Substitutions in an Antibody Against a Lactose/Cellobiose Transporter Subunit

The target is the IIA subunit of a PTS lactose/cellobiose transporter from Gammaproteobacteria, a family of proteins that passes phosphate along a relay coupled to sugar uptake. Its sequence is: METNSVLDEEYLMNLLCQAGAAKSAAMDAIFKAREGSHSEALHQLQISDEIFKEVHKCQTELISMDEGKGKIQMTLILTHIQDHIMNGMLCKEIATELVELYRQCKEKQNA

The binder is an antibody Fv, made of one heavy-chain and one light-chain variable domain. The starting design is: VH: EVQLVESGGGLVQPGGSLRLSCAASGFTKPGRNLHWVRQAPGKGLEWVASIKEDNSNTYYADSVKGRFTISADTSKNTAYLQMNSLRAEDTAVYYCARREIDFDKGYILYYYWGQGTLVTVSS VL: DIQMTQSPSSLSASVGDRVTITCRASQSIFGLLAWYQQKPGKAPKLLIYSFMILTSGVPSRFSGSRSGTDFTLTISSLQPEDFATYYCQQYMRRPKTFGQGTKVEIK

In silico complex, binder last:
């Protein structure tokens, strides 16, 4: 498969949708934890993490195809995709901490 | 409130022509990532043609290339599939479908389908 | 063209059963696989895209997974409304091909 065919519109839009879905799951996890639904919050974090693992596999395949030689042309859309991926990953990291914080707060209330 | 409604199906003889329409309502930009998918009686789904938002790019399955033309009329919020040189194997229910990604809400994917219109090609 | 080989072609199950449908791509599609549900006389409904992401409004009993070019749709606890034919579709390359379908019948 040629590297340019991997960068067609469908592949690029799929990456954006993956990043969006992973971020949405992380935000939902915070919401579930705030409402006291800790098991649902953990489930949403797991969904977010699984999507980011898939995104990472896609990035690793691109890096392998590039071989450090610049075979894959960087465009504004690819930069935009990377921004959304990194933003979503940060959101998931923060959501993980907030879910744990809400868990501890609920334990103090019950103690 | 998003709706897609196909029309224009019917009975036609081999070698004939037919024009399908897909009227869209509730969309802000007509013709965006619109697809035609067909399903022969008792068979599975087959992608037929696609057109992008800006009408600069059209794509066809090999089975219809050269015979079918997809187009859009933004003033009427309608997409079309012009089918020429029809064959018996083109007999199917034809669906229009539209993929929409909501960039303002974090790239949420929506996929809308019409109810389909039947095309029968027989002598 | 990328062929999508779907199995089984049909199955019968009881309400509450775990149902698994598989789909194999003839070459890499990375994860650009969708699952559709179609009821008789109705248009297909998108359940899952990117092999694992549920569309809005789809019950959590539906899930999707991947191992290389093998993809799986799972219904964890079959409900009466899940009687339908299920299709996978790759959307990595044109033509965006579908599997042959799996008809799920409820006993």
């Amino acid at each position: 498969m040629e590297t340019n065919s991997v960068l067609d519109e469908e592949y690029l839009m799929n990456l954006l949708c993956q990043a969006g879905a992973a971020k949405s799951a992380a935000m939902d996890a915070i919401f579930k934890a705030r409402e006291g639904s800790h098991s649902e919050a953990l489930h949403q974090l797991q969904i977010s993490d699984e999507i980011f693992k898939e995104v990472h596999k896609c990035q690793t395949e691109l890096i392998s195809m590039d071989e450090g030689k610049g075979k894959i042309q960087m465009t504004l859309i690819l930069t935009h995709i990377q921004d959304h991926i990194m933003n979503g990953m940060l959101c998931k990291e923060i959501a993980t901490e907030l879910v744990e914080l809400y868990r501890q707060c609920k334990e103090k209330q019950n103690a | 409130e998003v709706q897609l409604v196909e029309s224009g199906g019917g009975l036609v003889q081999p070698g004939g022509s037919l024009r399908l329409s897909c009227a869209a309502s509730g969309f802000t930009k007509p013709g965006r990532n619109l697809h035609w998918v067909r399903q022969a009686p008792g068979k599975g789904l087959e992608w037929v043609a696609s057109i992008k938002e800006d009408n600069s790019n059209t794509y066809y399955a090999d089975s219809v290339k050269g015979r079918f033309t997809i187009s859009a009329d933004t003033s009427k919020n309608t997409a079309y599939l012009q089918m020429n040189s029809l064959r018996a194997e083109d007999t199917a229910v034809y669906y229009c479908a539209r993929r929409e990604i909501d960039f303002d809400k974090g790239y949420i994917l929506y996929y809308y389908w019409g109810q389909g219109t039947l095309v029968t090609v027989s002598s | 063209d990328i062929q999508m080989t779907q199995s089984p072609s049909s199955l019968s199950a009881s309400v509450g059963d775990r149902v698994t449908i598989t789909c194999r791509a003839s070459q890499s599609i990375f994860g650009l696989l969708a699952w559709y549900q179609q009821k008789p006389g109705k248009a297909p409904k998108l359940l899952i895209y990117s092999f694992m992401i549920l569309t809005s409004g789809v019950p959590s009993r539906f899930s999707g997974s991947r191992s290389g070019t093998d993809f799986t749709l799972t219904i964890s606890s079959l409900q009466p409304e899940d009687f339908a034919t299920y299709y996978c579709q790759q959307y990595m390359r044109r033509p965006k091909t579908f599997g042959q379908g799996t008809k799920v019948e409820i006993k």

Residues are counted straight along each chain, so the antibody numbers follow no standard antibody scheme. Every structure and every binding outcome described here comes from a structure prediction model; none has been measured in a laboratory.

The site on the target is almost entirely helical. One part is acidic, with Asp8, Glu9 and Glu10. Beside these in the sequence comes a stretch with greasy and small residues, including Met13, Leu16, Cys17 and Ala21, interspersed with the polar Asn14 and Gln18. A second helical stretch supplies Ile47, Glu50, Ile51, Glu54, Lys57, Cys58 and Glu61, and two histidines, His80 and His84, complete the surface. In the starting design, the third heavy-chain loop covers Met13, Leu16 and Cys17, while the light chain reaches Glu10, Asn14, Gln18 and the second stretch. This starting design is the current lead until a variant replaces it.

The first variant carries one heavy-chain substitution, I101A. Under I101A, the interface with the target is predicted to become weaker, and the current lead stays in place. Heavy-chain Ile101 sits in the third loop, where its side chain rests against target Met13 and Cys17. The model does not settle on a reliable placement for the variant, so the contacts of Ala101 cannot be read. A likely reason for the loss is size: alanine offers much less greasy surface to Met13 and Cys17 than isoleucine does.

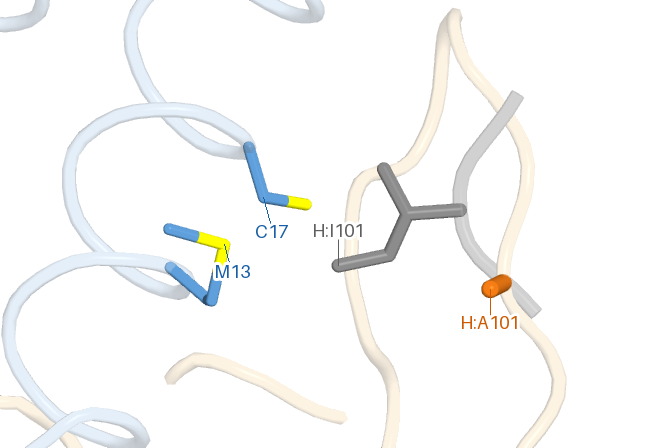
Heavy-chain I101A, with the old side chain in gray, the new one in orange, and target residues Met13 and Cys17 in blue. The close-ups each come from a single predicted structure, whose polar contacts are dashed; a bond that most other predictions lack is treated as absent in the text.

The next variant combines heavy-chain G106L with light-chain S50T and R93H. Seemingly, this variant's predicted affinity for the target is far lower than that of the current lead, which is kept. Before the change, heavy-chain Gly106 only grazes target Gly20, light-chain Ser50 hydrogen-bonds to target Asn14 and Gln18, and light-chain Arg93 has no lasting contact with the target. The variant's own placement is too uncertain to interpret. Since three substitutions arrive together, the loss cannot be assigned to any one of them.

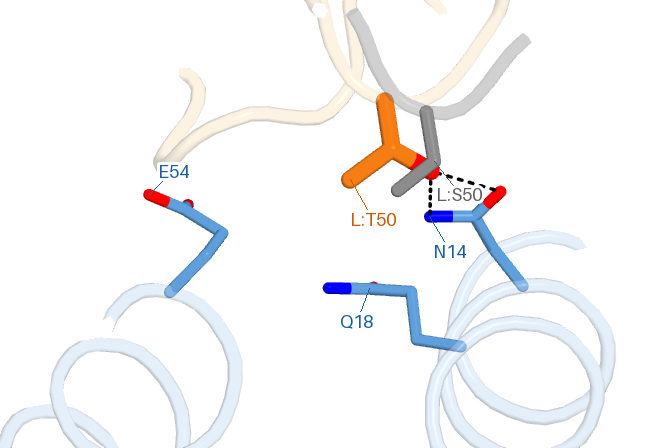
Light-chain S50T, shown with target residues Asn14, Gln18 and Glu54.

Another triple variant follows, all in the light chain: G31E, I53S and R93S. Carrying these, the binder is predicted to form an interaction with the target that is far weaker than that of the current lead, so none is adopted. Light-chain Ile53, in the second loop, rests against target Gln18, Ala21 and Ile51. Gly31 makes only slight contact with target Glu54, and Arg93 makes none that lasts. Again the new pose is not dependable. Replacing greasy Ile53 with small, polar serine may contribute, as may placing the negative charge of Glu31 near Glu54, but the variant does not separate these possibilities.

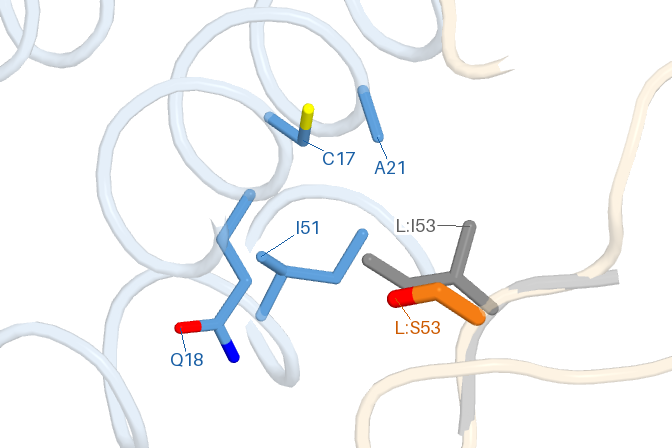
Light-chain I53S, shown with target residues Cys17, Gln18, Ala21 and Ile51.

Now heavy-chain Gly106 is changed alone, by G106I. The G106I variant is a drop: it is predicted to bind the target far worse, and the current lead remains. Gly106 lies in the third heavy-chain loop, where it has no side chain and only skims target Gly20. The model gives no trustworthy position for Ile106, so the contacts do not show what goes wrong. The probable cause is bulk, since isoleucine brings a branched side chain to a place where glycine needs almost no room.

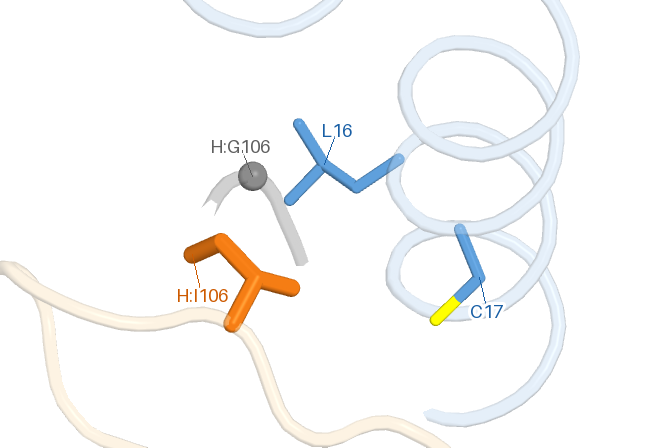
Heavy-chain G106I, with the variant laid onto the earlier design's pose, near target residues Leu16 and Cys17.

The following variant joins heavy-chain F103E with light-chain L32F and K96Y. Under these three substitutions, binding to the target is predicted to be better, and the variant becomes the current lead. At heavy-chain position 103, Phe rests against target Met13, whereas Glu hardly meets it. At light-chain position 32, Leu touches target Glu10, Tyr11 and Asn14; Phe touches Tyr11, Asn14, Leu15, Gln18 and Cys58. At light-chain position 96, the salt bridge from Lys to target Glu10 gives way to a hydrogen bond from Tyr, which still packs against Glu10. Elsewhere, heavy-chain His35 gains a hydrogen bond to Glu10 and heavy-chain Arg99 gains one to Asn14, while light-chain Ser50 and Tyr91 each lose one to Asn14. The wider reach of the larger, aromatic Phe32 may help, but the gain belongs to the set, not to a proven single cause.

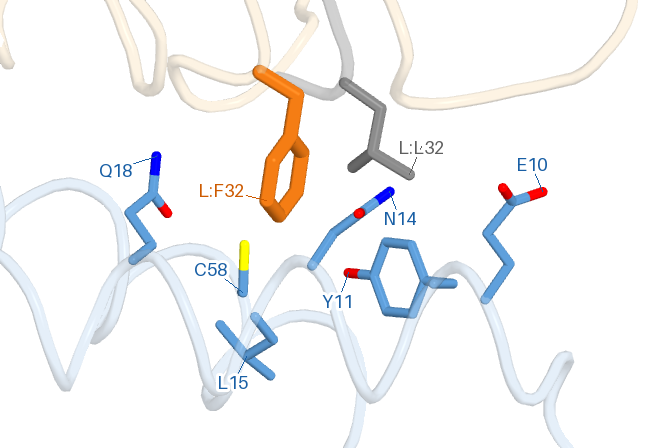
Light-chain L32F, shown with target residues Glu10, Tyr11, Asn14, Leu15, Gln18 and Cys58.

From this new lead, the next variant carries light-chain M52G. Under M52G, the interface with the target is predicted to become much weaker, and the substitution is not kept. Light-chain Met52, in the second loop, packs against target Ile47, Glu50 and Ile51. Gly52 retains only a faint contact with Ile47. Nearby, light-chain Phe51 no longer packs against Glu54, and backbone hydrogen bonds from light-chain Phe30 and Gly31 to Gln18 disappear, although Ser50 gains a hydrogen bond to Gln18. The simplest inference is that glycine, having no side chain, cannot replace the greasy surface that methionine supplies.

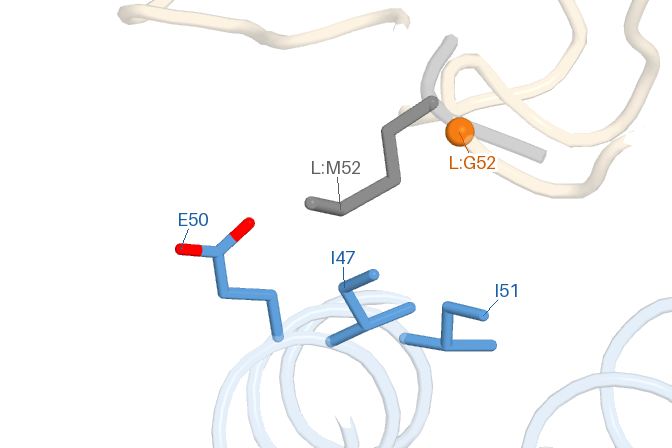
Light-chain M52G, shown with target residues Ile47, Glu50 and Ile51.

Light-chain position 32 is then changed by itself, with F32I. Seemingly, the F32I variant's predicted affinity for the target is lower than that of the current lead, which is retained. Phe32, in the first light-chain loop, reaches target Tyr11, Asn14, Leu15, Gln18 and Cys58; Ile32 reaches only Tyr11 and Asn14. The hydrogen bond from heavy-chain Arg99 to Asn14 and the backbone hydrogen bond from light-chain Phe30 to Gln18 are also lost, as is the packing of heavy-chain Asn33 on Glu10. Isoleucine is greasy too, so the difference probably lies in the larger, flat aromatic ring.

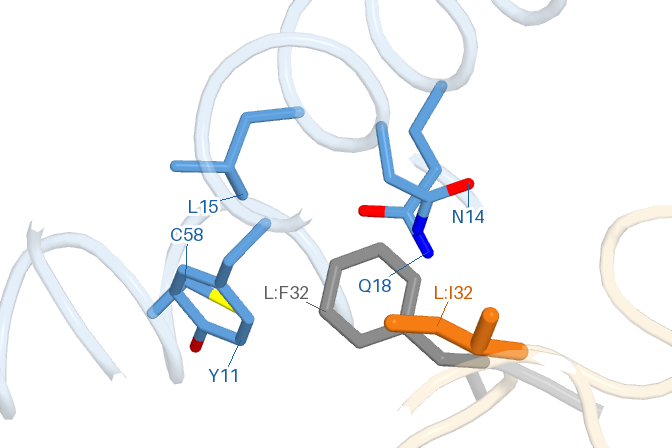
Light-chain F32I, shown with target residues Tyr11, Asn14, Leu15, Gln18 and Cys58.

Heavy-chain G31N is the next single substitution. Carrying G31N, the binder is predicted to form an interaction with the target that roughly matches that of the current lead, so the lead does not change. Position 31 is in the first heavy-chain loop. Neither Gly31 nor Asn31 holds a steady contact with the target, which likely explains why a modest polar side chain here makes so little difference.

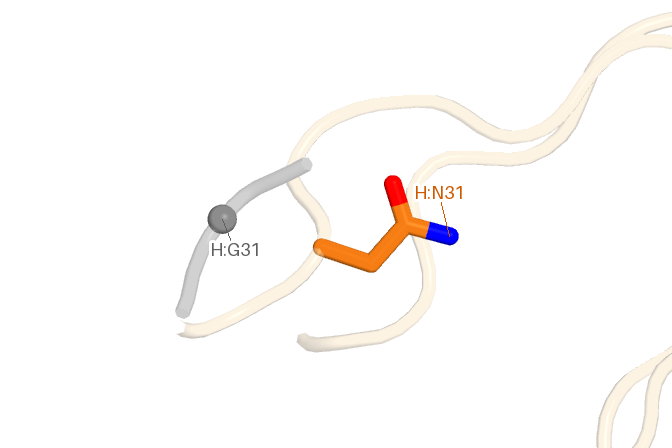
Heavy-chain G31N, with the old binder laid onto the new pose; no target residue is close enough to be drawn.

Two positions along the same loop, the next variant carries heavy-chain N33F. The N33F variant is a keeper: it is predicted to bind the target better, and it becomes the current lead. Asn33 packs against target Glu10 alone, whereas Phe33 packs against both Glu10 and Met13. A backbone hydrogen bond from light-chain Gly31 to Gln18 is lost in exchange. The gain plausibly comes from the larger aromatic side chain, which gives greasy Met13 a better-matched partner than polar asparagine does.

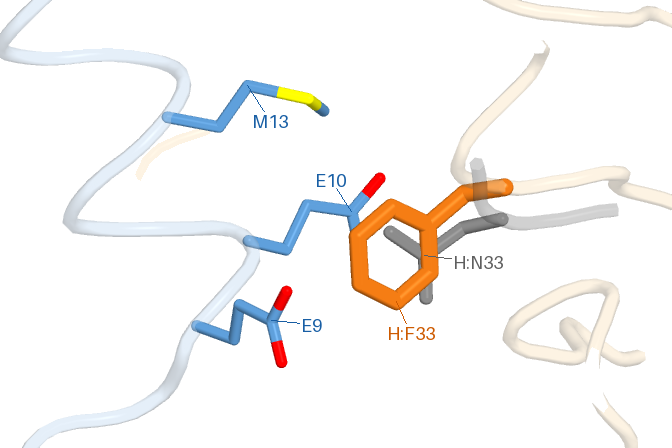
Heavy-chain N33F, shown with target residues Glu9, Glu10 and Met13.

Next comes light-chain F30L. Under F30L, binding to the target is predicted to be far worse, and Phe30 stays. This residue is in the first light-chain loop, where Phe30 packs against target Lys57, Cys58 and Glu61. Leu30 keeps only Cys58. Other light-chain contacts go as well: Phe51 leaves Glu50 and Ile51, and Met92 leaves Tyr11. Leucine is greasy but smaller and not aromatic, so it probably cannot cover the same area.

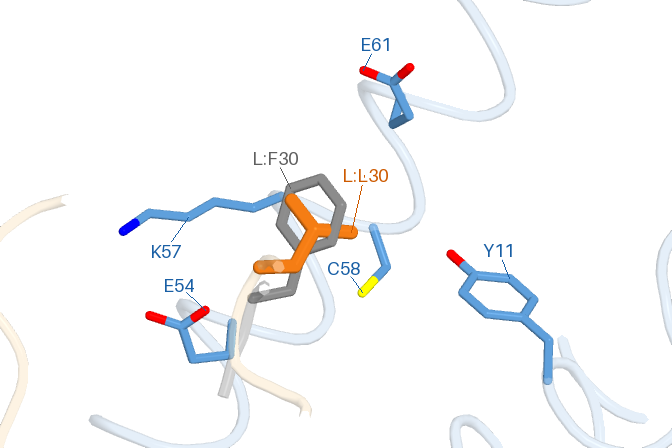
Light-chain F30L, shown with target residues Tyr11, Glu54, Lys57, Cys58 and Glu61.

Heavy-chain R99A tests a charged contact. Under R99A, the interface with the target is predicted to become neither stronger nor weaker to any clear degree, and the current lead stands. Arg99, in the third heavy-chain loop, forms a salt bridge with target Glu10 and a hydrogen bond to Asn14. Ala99 has no steady contact, and light-chain Met52 also loses its packing on Ile51. Such a loss might be expected to cost something; perhaps it does not because Glu10 keeps other polar partners in the binder.

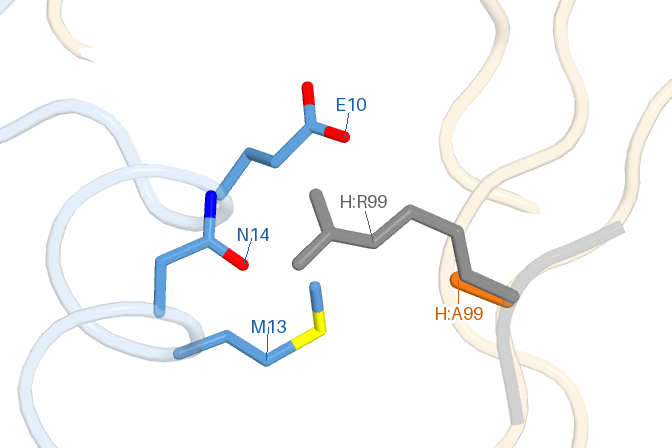
Heavy-chain R99A, shown with target residues Glu10, Met13 and Asn14.

The next variant combines heavy-chain R99D and Y107F with light-chain R94K. Seemingly, its predicted affinity for the target is far lower than that of the current lead, and all three substitutions are set aside. Asp99 makes no steady contact. Tyr107 packs against target Leu16, Cys17, His80 and His84 and hydrogen-bonds to both histidines; Phe107, lacking the hydroxyl group, keeps the packing on Leu16, Cys17 and His84 but neither hydrogen bond. Light-chain Arg94 bridges to Asp8 and Glu10, Lys94 to Glu10 only. The whole pose shifts, and contacts from heavy-chain Phe33, His35 and Lys52 to the target are lost. The negative charge of Asp99 near acidic Glu10 may be unfavorable, but the combination leaves the cause open.

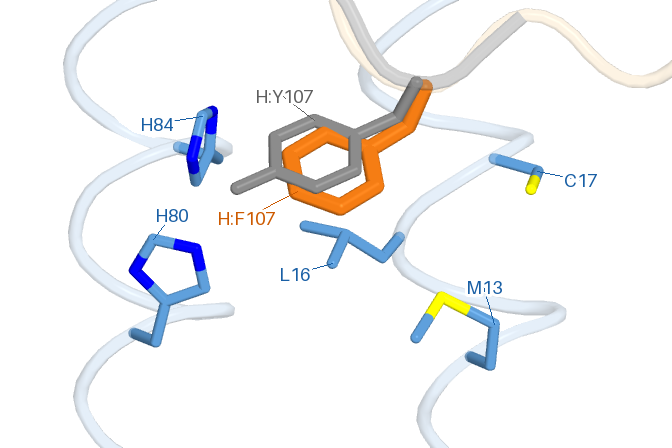
Heavy-chain Y107F, shown with target residues Met13, Leu16, Cys17, His80 and His84.

Light-chain R94K is now examined alone. Carrying R94K, the binder is predicted to form an interaction with the target that about matches that of the current lead, which is unchanged. Both Arg94 and Lys94 form salt bridges with target Asp8 and Glu10, although heavy-chain Tyr107 loses its hydrogen bond to His84. The positive charge seems to be what matters here, and either residue provides it. On its own, then, this substitution does not account for the large loss in the preceding combination.

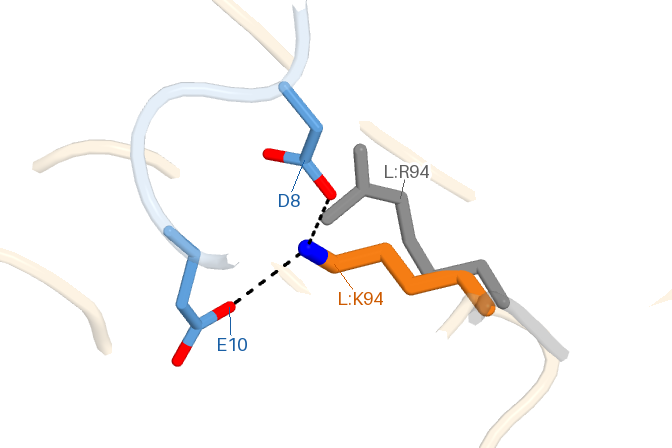
Light-chain R94K, shown with target residues Asp8 and Glu10.

Heavy-chain S56T follows, in the second heavy-chain loop. The S56T variant shows no clear gain and no clear loss in predicted binding, so the current lead keeps its serine. Neither Ser56 nor Thr56 has a steady contact with the target. The two side chains are also alike, both small and carrying a hydroxyl group, so a near-equal result is unsurprising.

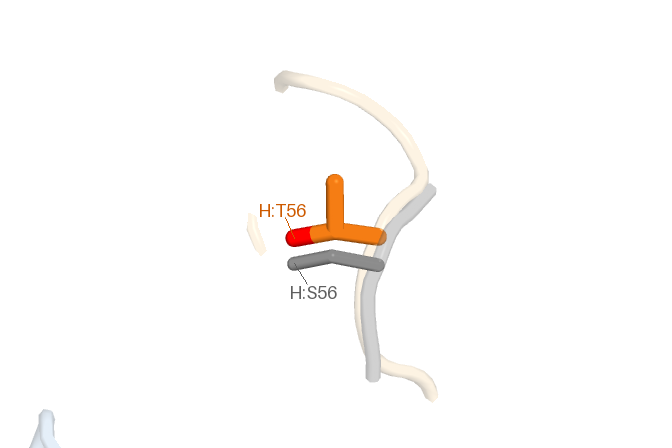
Heavy-chain S56T; no target residue is close enough to be drawn.

The next variant carries heavy-chain R99F and E100Q together with light-chain G31L. Under these substitutions, binding to the target is predicted to be essentially unaffected, and the current lead remains. Phe99 gives up the salt bridge to Glu10 and packs on target Asn14 instead. Position 100 has no steady contact before or after. Leu31 packs on Gln18 and Glu54, which Gly31 hardly meets, and light-chain Tyr91 gains contact with Gln18. Against this, heavy-chain Arg32 and Phe33 lose their packing on Met13, and light-chain Phe51 loses Glu50. Gains and losses may offset one another.

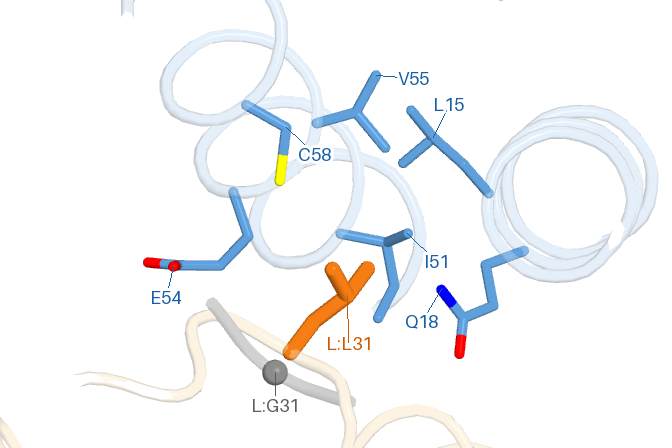
Light-chain G31L, shown with target residues Leu15, Gln18, Ile51, Glu54, Val55 and Cys58.

Another combination changes heavy-chain I101P with light-chain F32M and Y96G. Under this set, the interface with the target is predicted to become much weaker, and the current lead is kept. Pro101 loses the packing on target Met13 and Cys17. Met32 still packs against Asn14, Leu15 and Gln18 but no longer against Tyr11 or Cys58. Gly96 loses both the hydrogen bond to Glu10 and the packing on it. Heavy-chain Arg32 and Phe33 also leave Met13, though Tyr107 moves into contact with it. All three positions give up side-chain contact, which probably underlies the loss, but their shares cannot be divided.

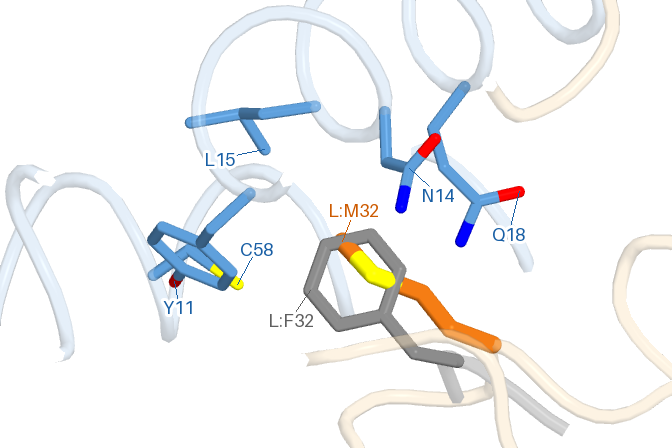
Light-chain F32M, shown with target residues Tyr11, Asn14, Leu15, Gln18 and Cys58.

The last variant returns to heavy-chain position 99 with R99Y. Seemingly, the R99Y variant's predicted affinity for the target is about the same as that of the current lead, which is not replaced. Arg99 holds its salt bridge to Glu10 and hydrogen bond to Asn14; Tyr99 hydrogen-bonds to Glu10 and packs on Met13. A backbone hydrogen bond from light-chain Tyr91 to Asn14 is lost. Tyrosine, both polar and aromatic, seems able to make up for the missing charge.

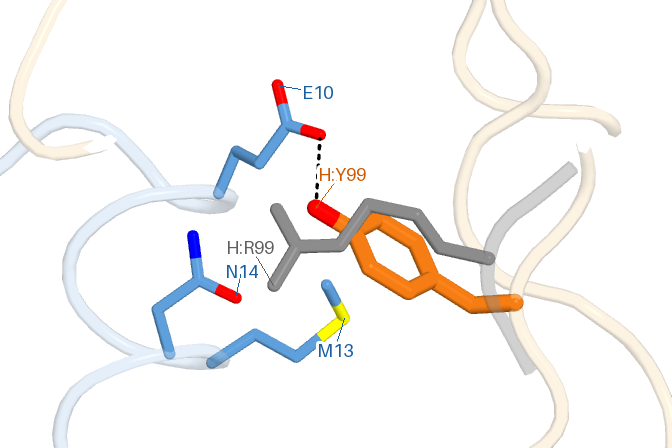
Heavy-chain R99Y, shown with target residues Glu10, Met13 and Asn14.

The best design overall is therefore the N33F variant, which also carries heavy-chain F103E and light-chain L32F and K96Y. It is predicted to bind far better than the starting design, with moderate confidence in the modelled interface. Its sequence is: VH: EVQLVESGGGLVQPGGSLRLSCAASGFTKPGRFLHWVRQAPGKGLEWVASIKEDNSNTYYADSVKGRFTISADTSKNTAYLQMNSLRAEDTAVYYCARREIDEDKGYILYYYWGQGTLVTVSS VL: DIQMTQSPSSLSASVGDRVTITCRASQSIFGFLAWYQQKPGKAPKLLIYSFMILTSGVPSRFSGSRSGTDFTLTISSLQPEDFATYYCQQYMRRPYTFGQGTKVEIK

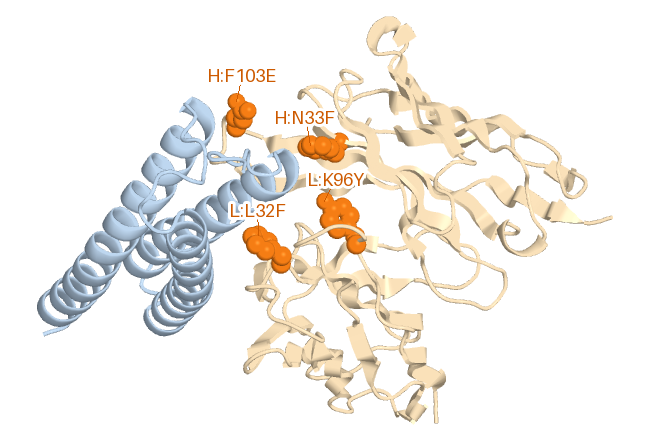
The complete final complex, with the target in pale blue, the binder in pale orange, and the side chains that differ from the start as orange spheres.

Taken together, the predictions favor a binder that covers the greasy parts of this helical site with large side chains and meets its acidic end with positive or hydrogen-bonding groups. On the light chain, positions 30 and 32 favor phenylalanine: leucine at 30 and isoleucine at 32 each do worse alone. Position 52 needs a substantial greasy side chain such as methionine, not glycine. On the heavy chain, position 33 favors phenylalanine over asparagine, and position 101 favors isoleucine over alanine.

Around Glu10, light-chain position 94 accepts either arginine or lysine. Tyrosine at light-chain position 96 suits the site, though it is tested only in combinations. Heavy-chain position 99 is tolerant: arginine, alanine and tyrosine score alike, as does phenylalanine within a combination. Aspartate there appears only in a poor combination, so caution is reasonable but the case is unproven. The same doubt applies to removing the hydroxyl group of heavy-chain Tyr107.

What to avoid most clearly is bulk at heavy-chain Gly106, where isoleucine alone is predicted to be very damaging, and the trimming of large side chains that cover the target. Heavy-chain positions 31 and 56, which do not touch the target, offer little to gain from the small changes tried.